# Notebook: an antibody Fv against an *Actinoplanes* amidase

## The surface under the binder

The target was a nicotinamidase-related amidase from *Actinoplanes*, possibly one domain of it. The binder was an antibody Fv. Residues are numbered sequentially along each chain, so the numbers may differ from standard antibody schemes.

Target sequence: MDALVLIDLQNWITRMPLSPRHGAEIAARCATLAADSRAAGVPVWFVRYLDGLGPGADPAAPRNRIVSGLEVRPDEPVVTKYGLGAFDGTPLAGRLRTAGVTHVVLAGIALSHGVGVTAREAAALGFRVTVLEDATTSLSAEGHRQAVQVLKGLVTVTSSASWGVSQVEHISEP

Starting binder, VH and VL: VH: EVQLVESGGGLVQPGGSLRLSCAASGFTSDLYYSHWVRQAPGKGLEWVAGINSISGSTYYADSVKGRFTISADTSKNTAYLQMNSLRAEDTAVYYCAREQFDGSIVETYWGQGTLVTVSS VL: DIQMTQSPSSLSASVGDRVTITCRASQDINDFLAWYQQKPGKAPKLLISWADSLESGVPSRFSGSGSGTDFTLTISSLQPEDFATYYCQQSAPLPWTFGQGTKVEIK

The two are predicted to dock like this:
């Protein structure tokens, strides 16, 4: 079963000076991916990053909220991470397996950092992994290109159109 | 401790040129946008130009495109606005602003402004 | 470009009044809205970021609300130092765009 896993689409992160794509573009593309996934019966999972233990780690602070355009549902999982990878030190792997997920489809910010590390972790844990490169961005264009090259040797790197979530067979989740 | 100081404003004739500077001090991260915002006498705030500190990508308001150039010298912690082919409607106080990212903490700082008068 | 429309363009109020200013974006800007206060001869002062987050040192009588396209700045009990011009500003994509301003005057 496929799951769309959206990484760190938070207010402050989407405003950062990012390259090759602006964070607002990625937020909009991921909102479309999420809406299409919901319509196709593909579960949508969110990962958020909390920075340290001080004021920057307050999950209620507006800067840490997932951008409102993603329209996170009450029944959609939100997993919190405090480091680069979404799996290390979190319940994500166990929760995905309990939900029957075998194919993790990744998008979000940043491919050179949290998304890329998460992709490598997921592959090492035995998940099939697809990265939707056109729904990612990075802290620099060079870092982005390097991350794409490394990941192509390890996981499937493709586009949102090539994944084609609207064509994925619906899997009911009671 | 952090400070933005604009300079380079003055009186210039229509068709002339002027270069504004925004000197930044006390910032510890290179992750920011730098912006110029202007305010004509008795009018509202108008964003003019911006630059991404990492990529160097530049952005312009339609009213200044082709006439103004924003740049940055990261070694001097200074942003610039080169203004060419100046017109009377460019008369304004020009503010620099900086969106600074320090981890998850985002703060926007403003300078005091520098007056540009375009008049014969 | 995203257009920001403020309402009203000016208002007259007395000390102690509740004041409400609205701002509408021409397209969805999530929570990426700021409110500024500006007094004559001074640089704009940031009051609220992220639509509803008060900046340090800003009195609790100021509040912001809204998301997406419709946003509100409220002053619960107007004080003499609050007579100023207020601007909303979106920071979602570049270019930044500002509302035209709302001048709050003493009645």
């Amino acid at each position: 079963m496929d799951a769309l896993v959206l990484i760190d689409l938070q207010n402050w992160i989407t405003r950062m000076p990012l390259s090759p794509r602006h964070g607002a573009e990625i937020a909009a593309r991921c909102a479309t991916l999420a809406a299409d996934s919901r319509a196709a019966g593909v579960p949508v999972w969110f990962v958020r990053y909390l920075d340290g233990l001080g004021p920057g780690a307050d999950p209620a602070a507006p800067r840490n909220r997932i951008v409102s355009g993603l329209e996170v549902r009450p029944d959609e999982p939100v997993v919190t991470k405090y480091g680069l990878g979404a799996f290390d030190g979190t319940p994500l792997a166990g929760r995905l397996r309990t939900a029957g997920v075998t194919h993790v489809v990744l998008a979000g910010i940043a491919l050179s950092h949290g998304v890329g590390v998460t992709a490598r972790e997921a592959a090492a844990l035995g998940f099939r992994v697809t990265v939707l490169e056109d729904a990612t961005t990075s802290l620099s264009a060079e870092g982005h290109r390097q991350a794409v090259q490394v990941l192509k040797g390890l996981v499937t790197v493709t586009s949102s159109a090539s994944w084609g979530v609207s064509q994925v067979e619906h899997i009911s989740e009671p | 401790e952090v400070q933005l100081v604009e300079s380079g404003g003055g009186l210039v004739q229509p068709g002339g040129s002027l270069r504004l500077s925004c000197a930044a001090s006390g910032f510890t991260s290179d992750l920011y946008y730098s912006h110029w915002v202007r305010q004509a006498p008795g009018k509202g705030l108008e964003w003019v130009a911006g630059i991404n500190s990492i990529s160097g990508s530049t952005y312009y308001a339609d009213s200044v495109k082709g006439r103004f150039t924003i740049s940055a010298d990261t070694s001097k912690n200074t942003a610039y606005l080169q203004m060419n082919s100046l017109r009377a409607e460019d008369t304004a106080v020009y503010y620099c602003a900086r969106e600074q990212f320090d981890g998850s903490i985002v703060e926007t700082y403003w300078g005091q402004g520098t007056l540009v008068t375009v008049s014969s | 470009d995203i257009q920001m429309t403020q309402s009203p363009s000016s208002l007259s109020a007395s000390v102690g009044d509740r004041v409400t200013i609205t701002c509408r974006a021409s397209q969805d800007i999530n929570d990426f809205l700021a409110w500024y206060q500006q007094k004559p001869g001074k640089a704009p002062k940031l009051l609220i970021s992220w639509a509803d987050s008060l900046e340090s040192g800003v009195p609790s009588r100021f509040s912001g609300s809204g998301s997406g396209t419709d946003f509100t700045l409220t002053i619960s009990s107007l004080q003499p130092e609050d007579f100023a011009t207020y601007y909303c500003q979106q920071s979602a994509p570049l270019p930044w765009t500002f509302g035209q301003g709302t001048k709050v005057e003493i009645k």

The binder covered a patch built from helices and loops of the target. Target P17 sat under the VH loops, where VH L31, Y33, N52 and F101 all packed against it. Target R15 lay between the chains, paired with VH E99 and covered by VL W50. Target R63, R65 and V67 lay toward VL, and target D51 faced VH S104.

All structures and binding effects here are computed estimates, and none has been tested by experiment.

## VH loops over P17

The first mutant carried VH Y33E. Y33, in the first VH loop, packed its ring on target P17. Predicted affinity for the target decreased relative to the starting design, which remained the current lead. The model gave no reliable placement for E33, so the contacts explain little; loss of the aromatic ring over the proline is a plausible reason.

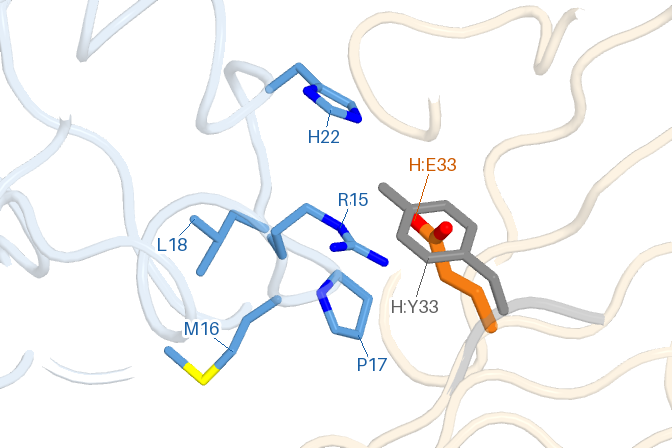
VH Y33E near target R15, P17 and H22, with the old side chain in gray, the new one in orange and the target's residues in blue. Only one of the repeated predictions is pictured each time, with dashes for its possible hydrogen bonds; some don't hold up in repeat predictions, and the text doesn't count them.

VH Y33Q put a neutral, polar side chain in place of the same P17-packing tyrosine. Its effect on binding was predicted to be strongly unfavorable, and the lead stayed as it was. Q33 could not be placed reliably either. An amide offers no ring to lay on P17, which may account for the loss.

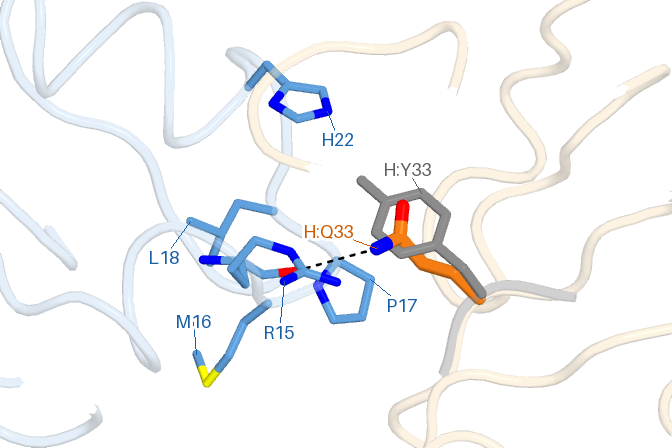
VH Y33Q, shown with target R15, P17 and H22.

VH Y33I replaced the tyrosine's contact on P17 with a branched aliphatic side chain. The substitution probably impaired binding, and the current lead was kept. No dependable pose emerged for I33. The side chain is hydrophobic but not aromatic, so greasiness alone may not replace the ring.

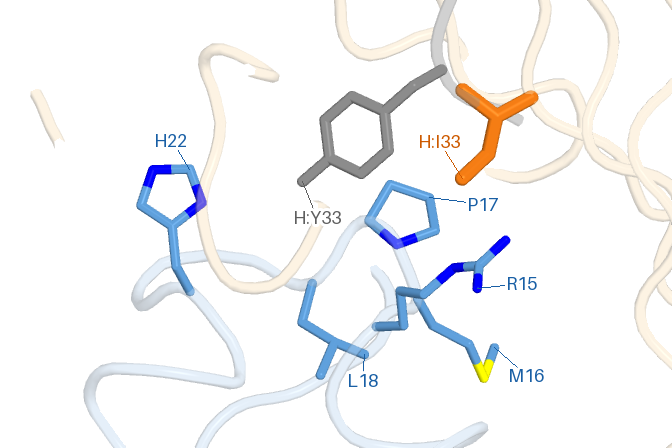
VH Y33I, shown with target R15, P17 and H22.

VH N52F changed the second VH loop, where N52 also packed on target P17. The mutant was thought to be far less able to bind the target, so N52 was retained. F52 had no trustworthy placement; the likeliest reason is its bulk, in a spot that had held a smaller side chain.

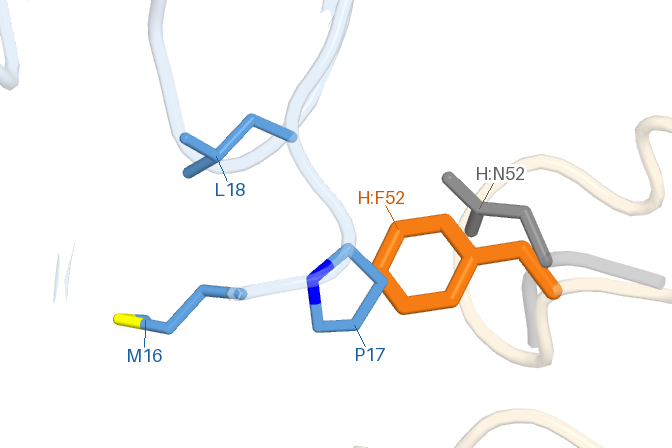
VH N52F laid onto the earlier design's pose, beside target M16, P17 and L18.

VH F101A cut back a third-loop phenylalanine that had packed across target R15, M16 and P17. Within the binder, this change was predicted to lower affinity for the target by a large margin, and F101 stayed in the lead. The model did not settle on a position for A101, but a methyl group cannot cover what a phenyl ring covers, which probably explains the drop.

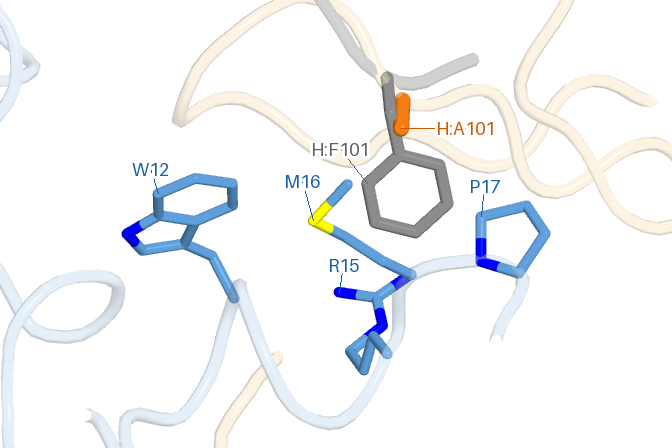
VH F101A, shown with target W12, R15, M16 and P17.

VH Y33L tested leucine at the position where tyrosine packed on P17. With it in place, the binder was expected to grip the target more loosely than the current lead, which carried on unchanged. L33 was not placed with confidence. The missing aromatic ring is again a reasonable inference.

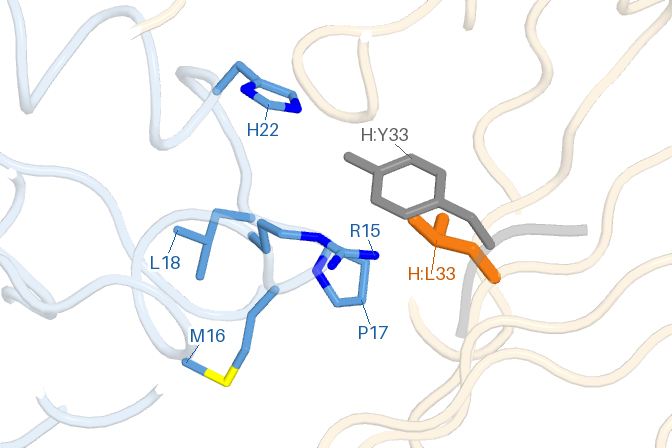
VH Y33L, shown with target R15, P17 and H22.

VH Y33M offered P17 a long, flexible side chain instead of tyrosine. Predicted affinity decreased against the same lead, and Y33 remained. M33 also lacked a reliable pose; flexibility and hydrophobicity apparently did not make up for the lost ring.

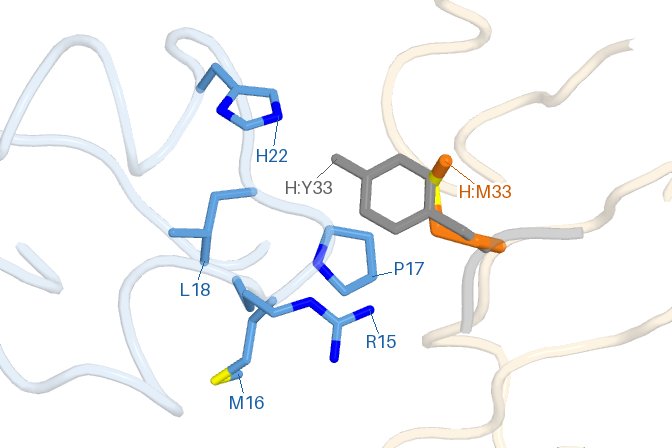
VH Y33M, shown with target R15, P17 and H22.

## VL loop 1 beside V67 and G69

VL N30D replaced an asparagine that packed on target V67 and hydrogen-bonded through its side chain to the backbone of target G69. The effect on binding was predicted to be favorable, and this mutant became the current lead. D30 hydrogen-bonded instead to both the backbone and the side chain of target S68. Nearby, VL D31 and D52 now packed on target P62, and the backbone of VH S104 gained a hydrogen bond to target R63, while D52 lost its salt bridge with target R65 and VL S53 lost its packing on P62. The paired contacts with S68 are a likely source of the gain, though the other shifts may have contributed.

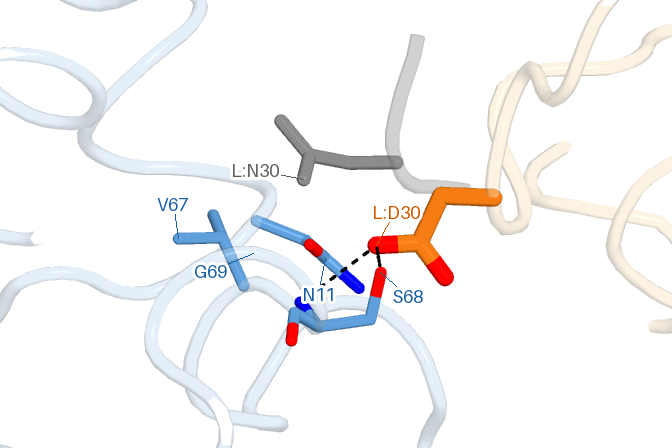
VL N30D, shown with target N11, V67, S68 and G69.

## VH loops 2 and 3, from P17 to R15

VH I54L exchanged one aliphatic side chain for another of equal size in the second VH loop. In the current lead, I54 packed on target P17. The substitution probably impaired binding severely, so I54 was kept. L54 had no dependable placement, and the contacts do not explain so large a loss; the different branching may matter.

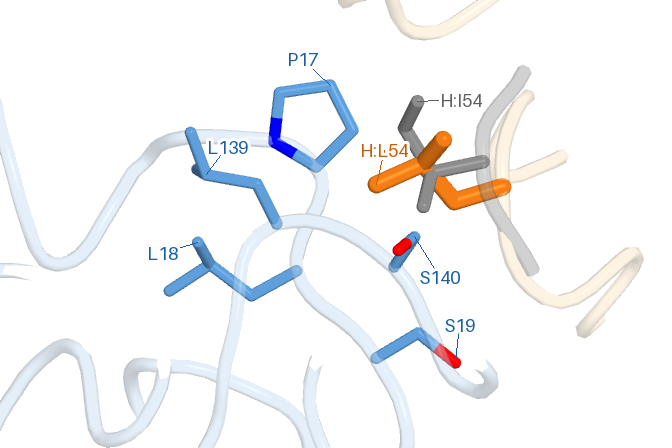
VH I54L, shown with target P17, L139 and S140.

VH E99Y removed the acid that formed a salt bridge with target R15. The mutant was thought to be less able to bind the target, and the lead did not change. Y99 made only slight contact with R15, and VH S104 lost hydrogen bonds to target D51, G56 and R63. Loss of the opposite charge facing R15 is the simplest reason.

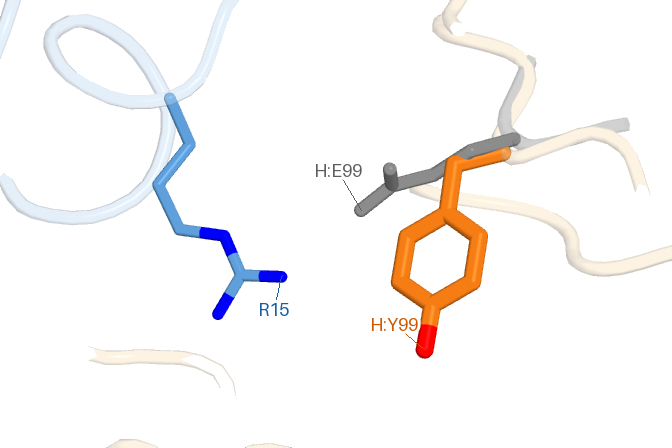
VH E99Y, shown with target R15.

## VH loops between H22 and S19

VH Y33W placed a larger aromatic side chain where Y33 packed on target P17 and hydrogen-bonded to target H22. Within the binder, this change was predicted to raise affinity for the target, and W33 entered the current lead. W33 packed on both P17 and H22, and its side chain hydrogen-bonded to the backbone of target R15. VL W50 lost its packing on P62. The broader ring over P17 and H22 probably outweighed that loss.

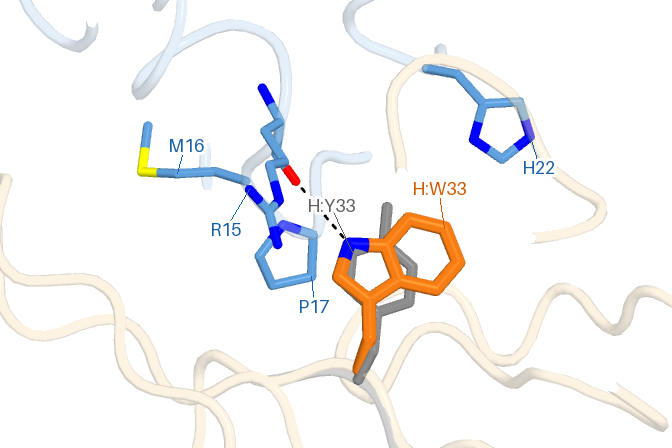
VH Y33W, shown with target R15, M16, P17 and H22.

VH S55Y enlarged a second-loop serine that sat near target L18 and S19 with little real contact. Once made, the substitution was expected to leave the binder gripping the target far more loosely than the current lead, so S55 remained. Y55 could not be placed reliably; crowding by the larger side chain is possible but not shown.

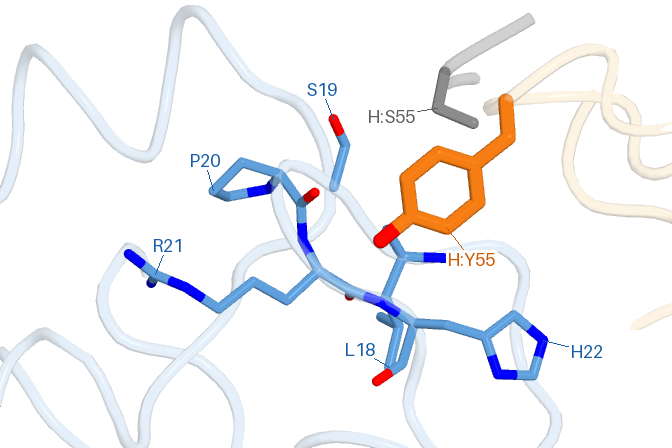
VH S55Y, shown with target L18, S19 and H22.

## VL loop 2 near R63

VL S53M lengthened a side chain that only skirted target R63. Predicted affinity decreased relative to the current lead, which was kept. M53 packed on target P62, but VL W50 lost its packing on target R15. The new hydrophobic contact may not have repaid that loss.

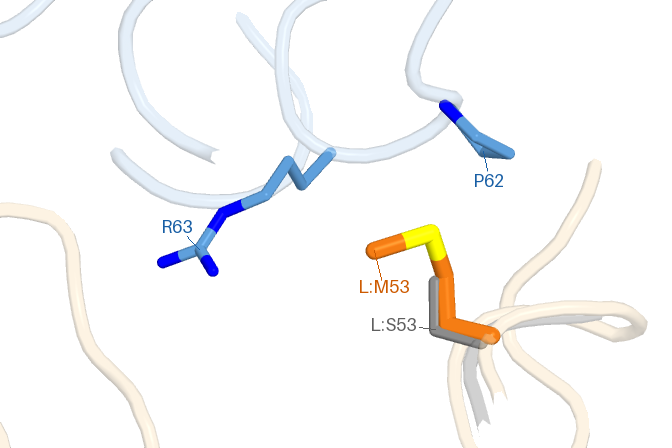
VL S53M, shown with target P62 and R63.

## VH loops from P17 to D51

VH L31I altered the branching of a first-loop side chain packed on target P17. Its effect on binding was predicted to be strongly unfavorable, and L31 stayed. I31 still packed on P17, and VL W50 regained P62, but VH I54 lost P17 and VL D30 lost its hydrogen bond to the backbone of S68. Those distant losses may contribute; the contact at position 31 itself does not explain the size of the drop.

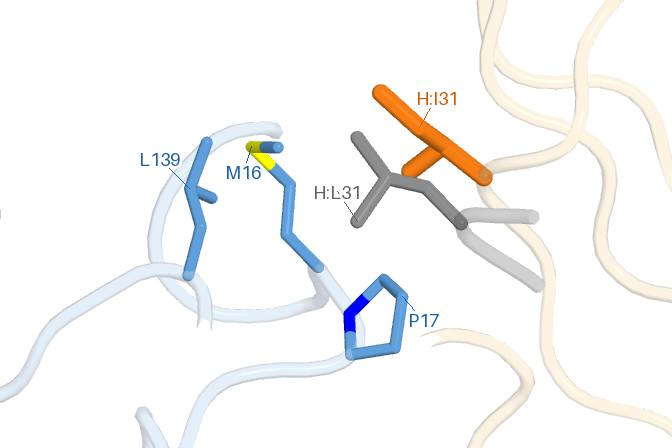
VH L31I, shown with target M16, P17 and L139.

VH S104D introduced an acid where S104 packed on target W12, hydrogen-bonded through its side chain to target D51, and used its backbone to reach D51 and R63. The substitution probably impaired binding badly, and the lead was unchanged. D104 kept W12 and formed a salt bridge with R63, but it also put a negative charge close to D51. Repulsion there probably cost more than the new salt bridge returned.

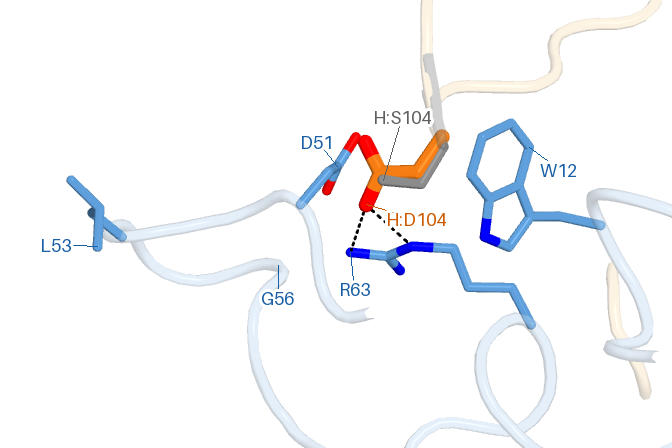
VH S104D, shown with target W12, D51 and R63.

## VL loop 1 over N11 and R15

VL F32N replaced a phenylalanine that packed on target N11 and R15. The mutant was thought to be better able to bind the target and became the current lead. N32 hydrogen-bonded to R15, and VL D30 gained packing on V67. A polar side chain may suit the charged arginine better than a phenyl ring did.

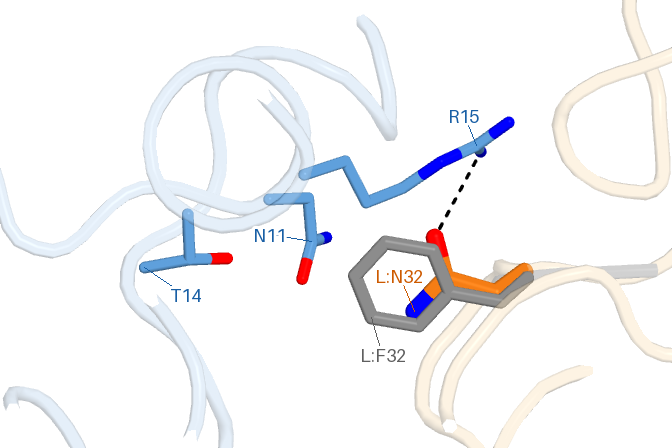
VL F32N, shown with target N11, T14 and R15.

## VH loop 2 at P17 and L18

VH N52A shortened a side chain that packed on target P17 and hydrogen-bonded to the backbone of target L18. Within the binder, the change was predicted to increase affinity for the target, and A52 was carried into the lead. A52 still packed on P17. VH L31 and W33 gained packing on M16, and VH Y59 gained H22, while VH I54 lost P17 and S140. The smaller side chain may have let its neighbors pack more closely, which could offset the lost hydrogen bond.

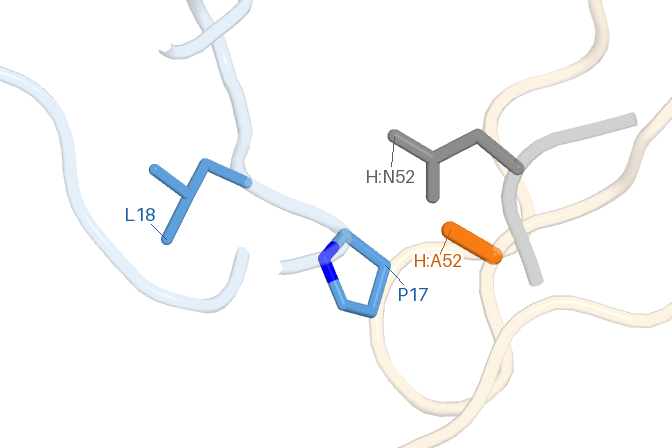
VH N52A, shown with target P17 and L18.

## The resulting design

The best design carried VH Y33W/N52A and VL N30D/F32N. Its predicted affinity was far higher than that of the starting design, and its interface was modelled with confidence.

Final binder, VH and VL: VH: EVQLVESGGGLVQPGGSLRLSCAASGFTSDLYWSHWVRQAPGKGLEWVAGIASISGSTYYADSVKGRFTISADTSKNTAYLQMNSLRAEDTAVYYCAREQFDGSIVETYWGQGTLVTVSS VL: DIQMTQSPSSLSASVGDRVTITCRASQDIDDNLAWYQQKPGKAPKLLISWADSLESGVPSRFSGSGSGTDFTLTISSLQPEDFATYYCQQSAPLPWTFGQGTKVEIK

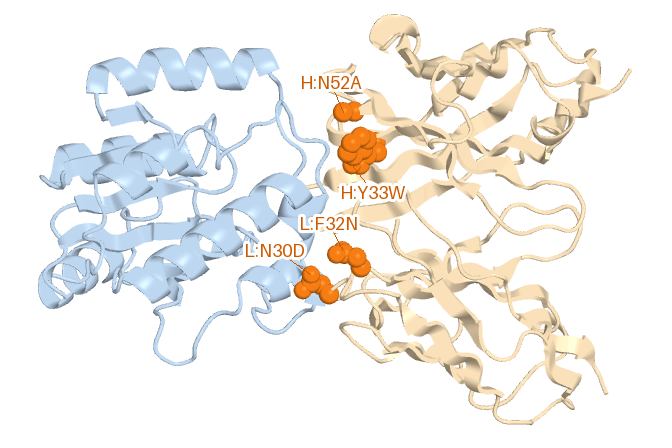
The whole final complex, with the target in pale blue, the binder in pale orange and the side chains that differ from the start as orange spheres.

## What this surface asks of a binder

Around target P17, the predictions favor aromatic side chains at VH 33 and 101. At 33, tryptophan was favored over tyrosine, while acidic, amide and aliphatic replacements all fell short of tyrosine. VH 52 favors a small residue: alanine was preferred to asparagine, and phenylalanine was strongly disfavored. VH 31 and 54 favor their original leucine and isoleucine, for reasons the contacts leave unclear.

Target R15 favors an acid at VH 99 and, on the evidence of a single substitution, a polar side chain at VL 32. VL W50 also covers R15, but it was never varied. At VL 30, aspartate is favored for its modelled contacts with S68, though other contacts shifted with it.

The predictions advise against an acid at VH 104, beside target D51, where serine is favored. They also disfavor tyrosine at VH 55 and methionine at VL 53: filling space at the edge of this interface brought no predicted benefit.